Designing a small helical binder for HycI

A methionine sits amid a helical patch of the target, with a leucine and a tyrosine nearby and charged residues around the rim. The target is the hydrogenase maturation peptidase HycI from unclassified Elusimicrobiota. All structures and outcomes here are computed by modelling the interface, and none is measured.

Target sequence: MKPAWLKTLQDELTGAKRVVLVGVGNPARGDDAAGVLIAQKIEAALLENKKQTLRFEKIDVVIAEDVIENYTGKIRKLRPTHIIIVDACMSGNLPGAVSIVDQSKIDDGEVSTHRLPLTMAIEYFKQELHAKTVLLGIEPQEITCEETISAVIKDAIETTSSVLCKYFSE

Starting binder: MDDLFDEIEREIAEIFDEEPDEEGRWNKIFVLAVDVGRRLQQEQGMTAKEAAQLFFRLLRELR

Co-folded model of the target and the binder:
Amino acid sequence: MKPAWLKTLQDELTGAKRVVLVGVGNPARGDDAAGVLIAQKIEAALLENKKQTLRFEKIDVVIAEDVIENYTGKIRKLRPTHIIIVDACMSGNLPGAVSIVDQSKIDDGEVSTHRLPLTMAIEYFKQELHAKTVLLGIEPQEITCEETISAVIKDAIETTSSVLCKYFSE
Amino acid sequence: MDDLFDEIEREIAEIFDEEPDEEGRWNKIFVLAVDVGRRLQQEQGMTAKEAAQLFFRLLRELR
């Protein structure tokens, strides 16, 4: 049984050859770690089983944390056809919900620094790299000043990582 | 506004002149983009997307 967001992701990745998955978030801020932790789990799984057949010609993982601006050069060198950004996003859904975020509805907020850097990165990927960019969002329950992650987000991290790893392995 | 654009162009040119490593150059370009974008939002009322599009248009014109 496939979650609805996976079907949408598959459609967005039609024709993909070189995929870069970028984990965004702050590991020190509770559920804001979700994208980073998902990316870490996928990276670990890919390294653990080097014999697996991959759906794409190349899959690279970049753990950008809350400083994606420092990784745009690295991402450029990987020459992606498609980029998947994984981030905790407030979209009005229930905590733990996973979705492909409509980029035209991304709020720009002066209060959060990674909102502006993420918007800048997405425009760079489109305009300068010509890479199709997909934002996979996880609805947080609580953004805190602590590393503790809510139970619902721990479950979402495990499920999302498992689904993506299976998808990437054919 | 013209003074701001001239300042942005000068800073971009300095990064290209001073950073031989492509990865480091683009990282510095992006740090500049965030700083400039924040100012454009605060001083000119631009959305984040408008600020990003302007910055990367200026970058392309300098290349």

The binder has 63 residues, and every residue named with a higher number belongs to the target. Its second and third helices face the site, with Phe30 and Phe56 against the target's Met120 and Tyr124. Each candidate is made from the template, meaning the best design so far, and compared with it.

We begin with Asp21Tyr, Glu23Arg and Val34Arg. Asp21, in a loop, has no steady contact, Glu23 lies against Gly73 and Lys74 and pairs with Lys77, and Val34 touches Pro117. The predicted outcome is a loss. The model cannot place this binder reliably, so its contacts are unknown, though arginine near target lysines may be repelled.

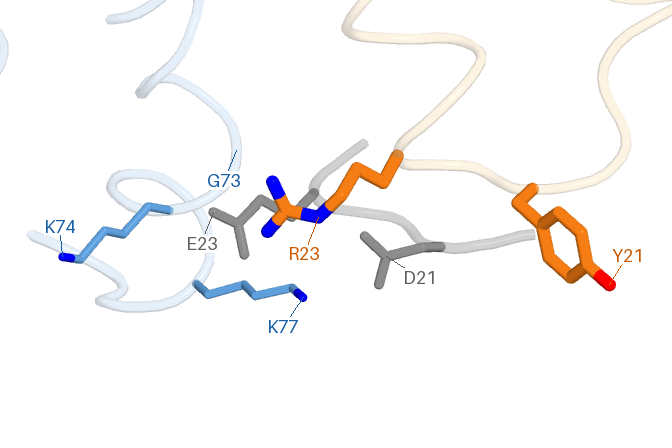
Glu23Arg and Asp21Tyr near Gly73, Lys74 and Lys77, with old side chains gray, new ones orange and target residues blue. The close-ups each come from a single predicted structure, whose polar contacts are dashed; the text goes by what most predictions agree on, which may be fewer bonds.

Next come Glu23Val, Gln53Met and Arg60Ile. Besides Glu23, these replace a glutamine grazing Glu123 and Gln127, and an arginine that hydrogen-bonds to Gln127 and forms a salt bridge with Glu128. Predicted binding is worse than the template's. The placement is again uncertain, but losing both charged partners together may contribute.

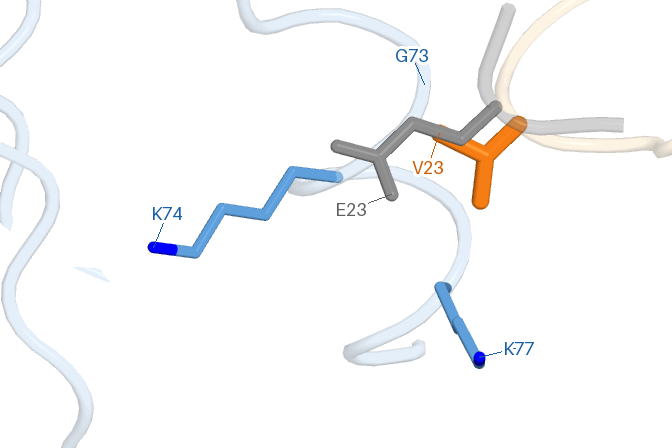
Glu23Val near Gly73, Lys74 and Lys77.

Glu23Asp shortens the acid facing Lys77, while Phe56Tyr adds a hydroxyl to the ring on Met120 and Tyr124. My guess from the model is that binding is unchanged. Asp23 pairs with Arg76 and Lys77, and Tyr56 reaches Glu123 and hydrogen-bonds to the Met120 backbone. Binder Asn27 loses its backbone bonds to Asn70 and Gly73, perhaps offsetting this.

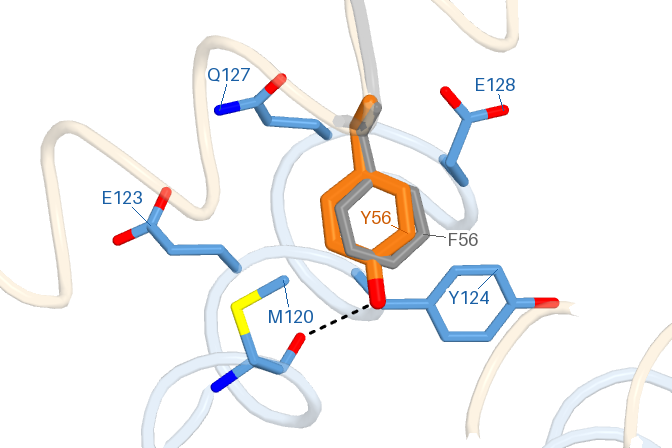
Phe56Tyr with Met120, Glu123 and Tyr124.

Glu22Gln, Ala51Leu and Arg60Phe alter the salt-bridge partner of Arg76, an alanine just brushing Met120, and the partner of Glu128. The computed outcome is a large loss. No dependable arrangement emerges, so the missing charges cannot be separated from the added bulk.

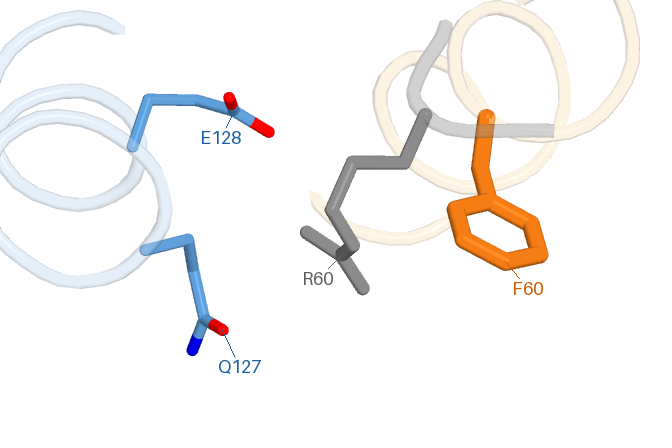
Arg60Phe near Gln127 and Glu128.

Lys49Arg and Arg60Asn change a lysine resting on Glu123 and the arginine holding Gln127 and Glu128. Modelled binding is on par with the template's. Arg49 hydrogen-bonds to the Gln103 backbone, while Asn60 makes no lasting contact. Arg60 therefore seems dispensable, at least in this pairing.

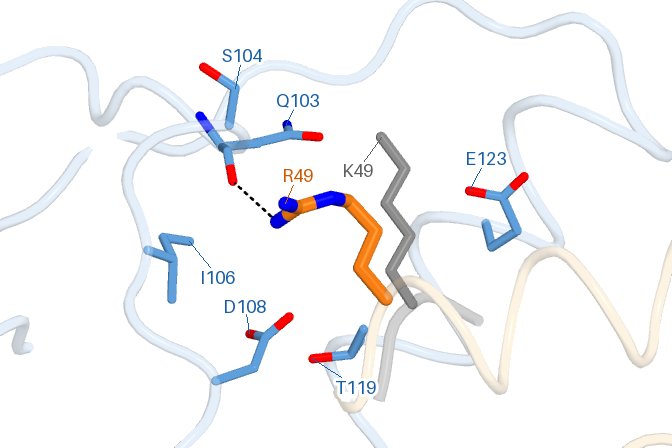
Lys49Arg with Gln103, Thr119 and Glu123.

Glu23Tyr, Gln41Tyr and Ala51Met put larger side chains where the old ones meet Lys77, touch Leu116 and skim Met120, respectively. I expect from the prediction that they weaken binding. Crowding is possible, but the complex is too uncertain to show a cause.

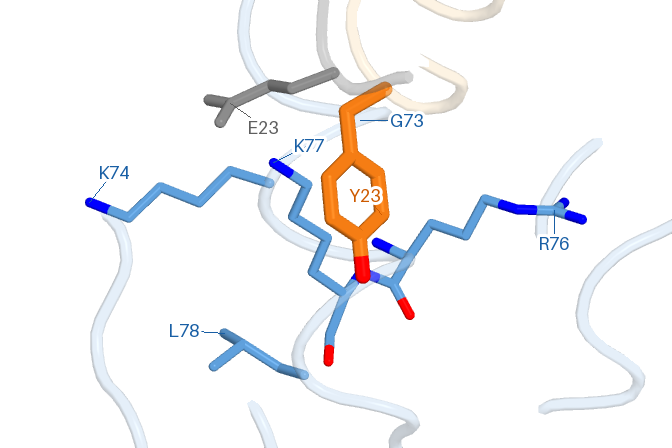
Glu23Tyr, laid onto the earlier design's pose, near Gly73, Lys74 and Lys77.

Phe56Trp enlarges the third-helix ring that lies on Met120 and Tyr124. The predicted outcome is a gain, and this candidate becomes the template. Trp56 hydrogen-bonds to the Met120 backbone and rests against Glu123 and Tyr124. Tyrosine also made that bond without a net gain, though alongside another mutation, so the broader indole ring probably matters too.

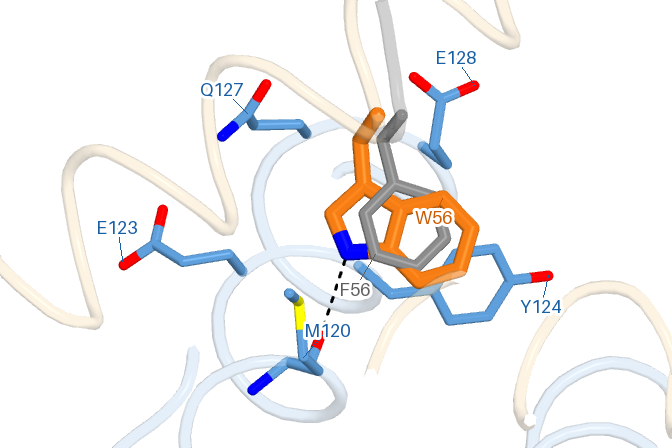
Phe56Trp with Met120, Glu123 and Tyr124.

Val31Arg, Ala33Gly and Val34Leu all fall in the second helix. Val31 now has no steady partner, Ala33 grazes Met120, and Val34 touches Pro117. Computed binding is better than the template's, and all three are carried forward. Arg31 lies along Glu69 and hydrogen-bonds to Asn70, Gly33 still only grazes Met120, and Leu34 spans Glu69, Leu116, Pro117 and Met120. Fuller hydrophobic cover and a new polar contact could both help, but neither is tested alone.

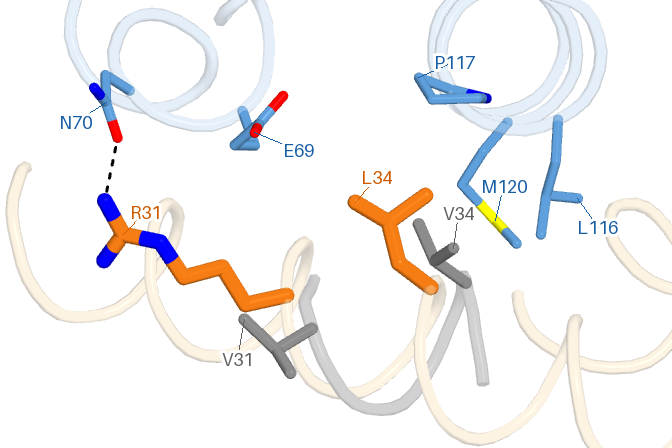
Val34Leu and Val31Arg with Glu69, Asn70, Leu116, Pro117 and Met120.

Glu22Asp shortens the acid paired with Arg76. The model suggests that binding is unchanged. The salt bridge survives, so either length seems to serve.

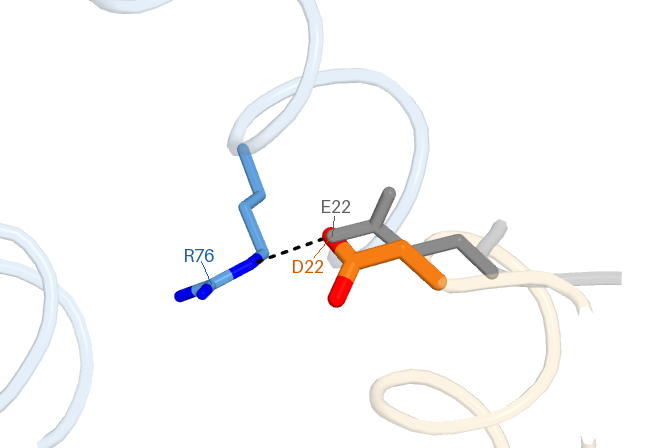
Glu22Asp with Arg76.

Ala48Ile enlarges a third-helix residue set against Leu116 and Thr119. The modelled outcome is a large loss. Ile48 keeps those neighbors and adds Arg115, while Trp56 loses touch with Glu128. A bulky hydrocarbon probably fits poorly in this partly polar corner, despite the extra contact.

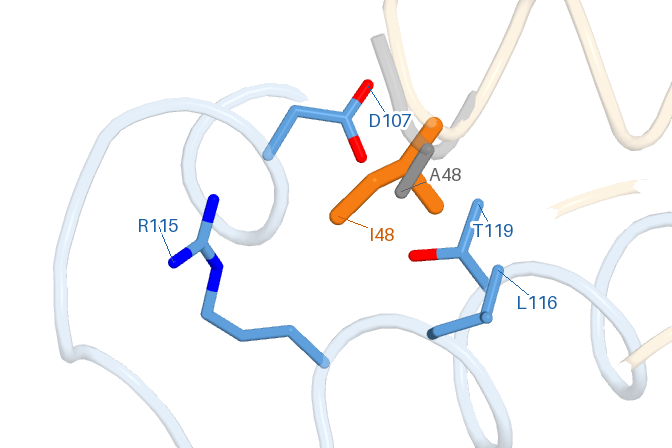
Ala48Ile with Asp107, Arg115, Leu116 and Thr119.

Glu23Thr, Gln53Ser and Arg60Phe replace residues that now touch Gly73 and Lys74, lean on Glu123, and hydrogen-bond to Gln127, respectively. Predicted binding is far worse than the template's. Thr23 keeps only Gly73, and Ser53 and Phe60 hardly reach their partners. The polar rim thins in several places, which may explain the drop.

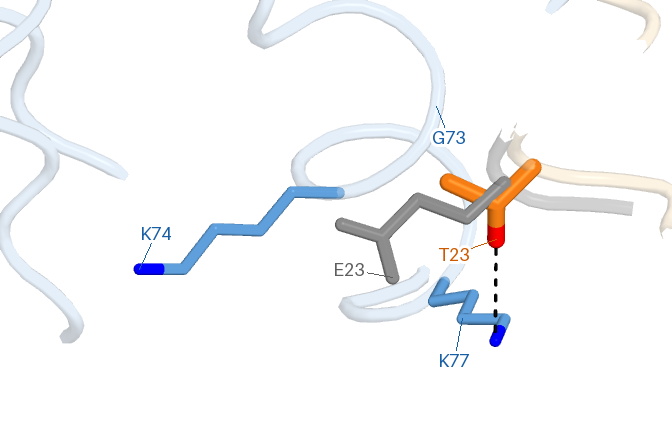
Glu23Thr with Gly73, Lys74 and Lys77.

Gln41Met and Phe55Tyr change residues that only brush Leu116 and Met120, respectively. My guess from the model is that they strengthen binding, and both join the template. Met41 settles against Leu116 and the neighboring Val111 and Thr113, and binder Arg38 also reaches Thr113. Tyr55 remains marginal. The flexible, nonpolar methionine is the likelier contributor, though it is not isolated.

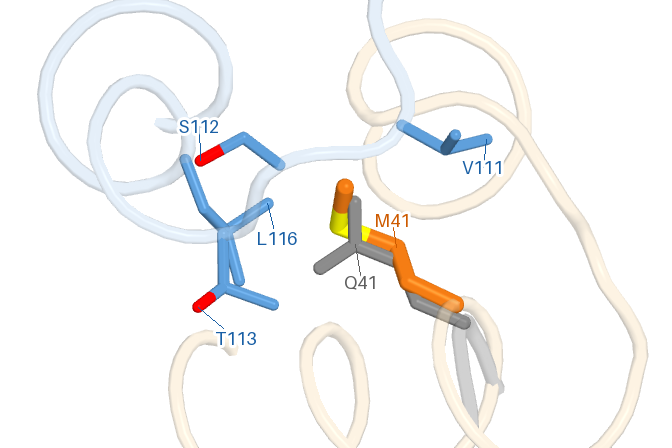
Gln41Met with Val111, Ser112, Thr113 and Leu116.

Glu11Leu and Val36Ser change residues away from the interface, and Arg60Gln replaces the partner of Gln127 and Glu128. The computed outcome is a loss. Leu11 and Ser36 stay out of contact, while Gln60 hydrogen-bonds to Gln127 but cannot form the salt bridge. Since Asn60 was tolerated earlier, effects on the binder's own fold may share the blame.

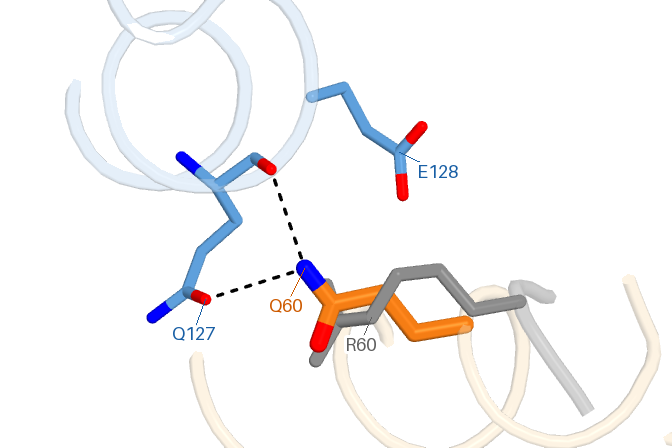
Arg60Gln with Gln127 and Glu128.

Arg60Gln appears again, now with Phe5Lys and Leu62Val, at positions that have no steady target contact. Modelled binding is worse than the template's. Gln60 only skims Gln127 and Glu128, Lys5 and Val62 gain no partner, and Met41 loses Thr113. Replacing large hydrophobic residues could also loosen the binder's core.

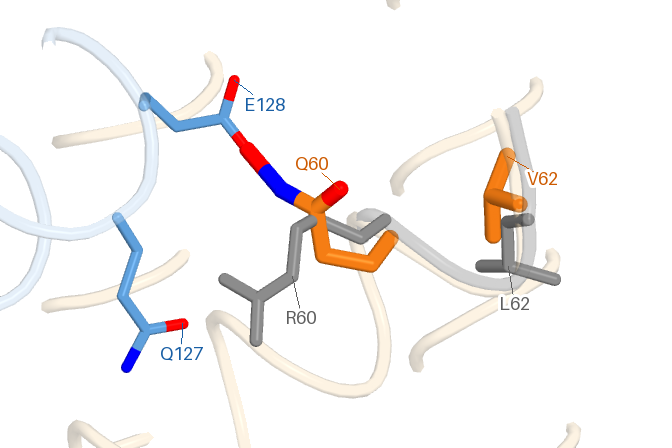
Arg60Gln and Leu62Val, with target residues Gln127 and Glu128.

Ala48Gly removes the methyl group facing Leu116 and Thr119. I expect from the prediction that binding is unchanged. Gly48 scarcely meets either, suggesting that the methyl contributes little.

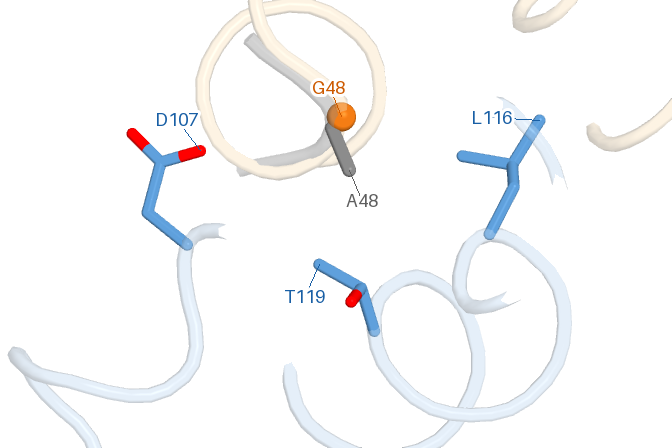
Ala48Gly with Asp107, Leu116 and Thr119.

Ala52Leu enlarges a third-helix residue nestled among Thr119, Met120 and Glu123. The predicted outcome is a large loss. Leu52 trades Glu123 for Leu116, and on the second helix Asn27 loses its bonds to Thr72 and Arg31 leaves Glu69. The leucine probably acts as a wedge, shifting the binder.

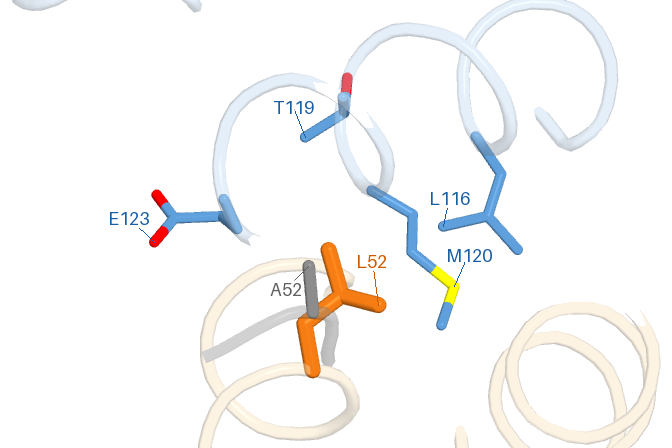
Ala52Leu with Leu116, Thr119, Met120 and Glu123.

Trp26Glu swaps the second-helix ring lying on Arg76 and Tyr124 for an acid. Computed binding is worse than the template's. Glu26 touches Gly73 and Arg76 and hydrogen-bonds to Tyr124, but Glu22 loses its salt bridge. A broad aromatic face apparently suits this spot better than another charge.

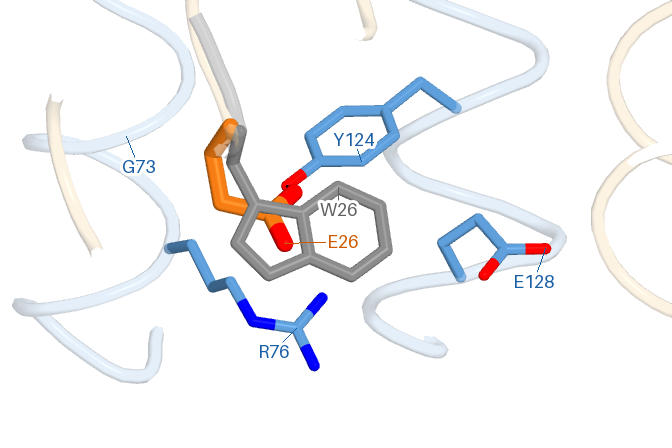
Trp26Glu with Gly73, Arg76 and Tyr124.

Glu22Val, Leu34Gln and Lys49Arg replace the partner of Arg76, the leucine spanning Glu69 to Met120, and a lysine now touching and backbone-bonded to Asp107. The model suggests that they greatly weaken binding. Val22 has no partner, Gln34 keeps only Pro117, and Arg49 touches Asp107 without the bond. Arg49 was tolerated before, so the lost salt bridge and hydrophobic cover are the likelier causes.

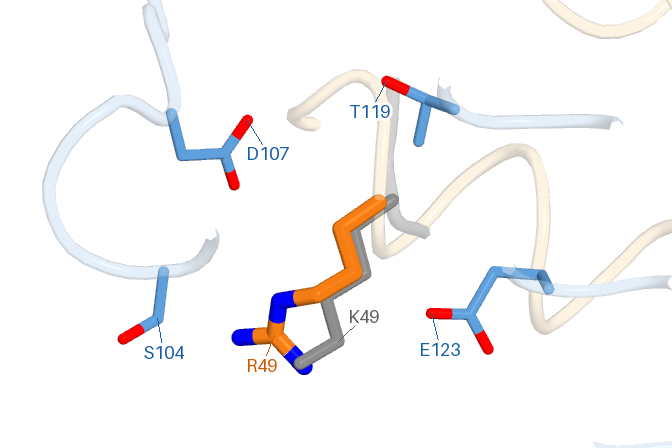
Lys49Arg with Ser104, Asp107, Thr119 and Glu123.

Ala48Thr brings a hydroxyl to the position against Leu116 and Thr119. The modelled outcome is a wash. Thr48 hydrogen-bonds to Asp107 and Thr119 and reaches Arg115, but Arg38 and Met41 lose Thr113, and Met41 also loses Val111. Smaller and more polar than isoleucine, threonine seems to fit, with its gains offset nearby.

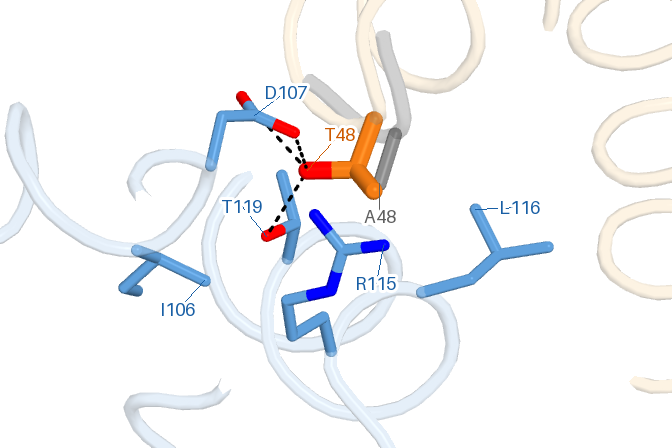
Ala48Thr with Asp107, Arg115, Leu116 and Thr119.

The best design overall carries Val31Arg, Ala33Gly, Val34Leu, Gln41Met, Phe55Tyr and Phe56Trp. It is predicted to bind far better than the starting binder, with a confidently modelled interface.

Final binder: MDDLFDEIEREIAEIFDEEPDEEGRWNKIFRLGLDVGRRLMQEQGMTAKEAAQLYWRLLRELR

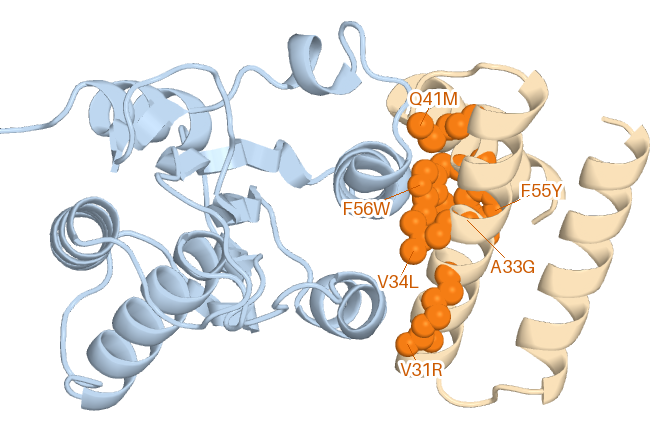
The whole final complex, with the target pale blue, the binder pale orange and the side chains that differ from the start as orange spheres.

The predictions favor aromatic cover around the target's Met120 and Tyr124, from binder Trp26, Phe30 and Trp56, with the last also bonding to the target backbone. They favor nonpolar side chains toward Leu116, Pro117 and Val111, as Leu34 and Met41 provide, although both arrived with other mutations. At the rim, the favored design has an acid at 22 for Arg76, Asn27 and Arg31 bonding around Asn70, and Lys49 beside Asp107. It also keeps Glu23 and Arg60, whose individual worth is less certain. Where the third helix closes on Thr119, the predictions favor alanine at 52 and a small residue at 48. They argue against bulky hydrophobic side chains at those two positions, an acid in place of Trp26, and stripping several rim contacts at once.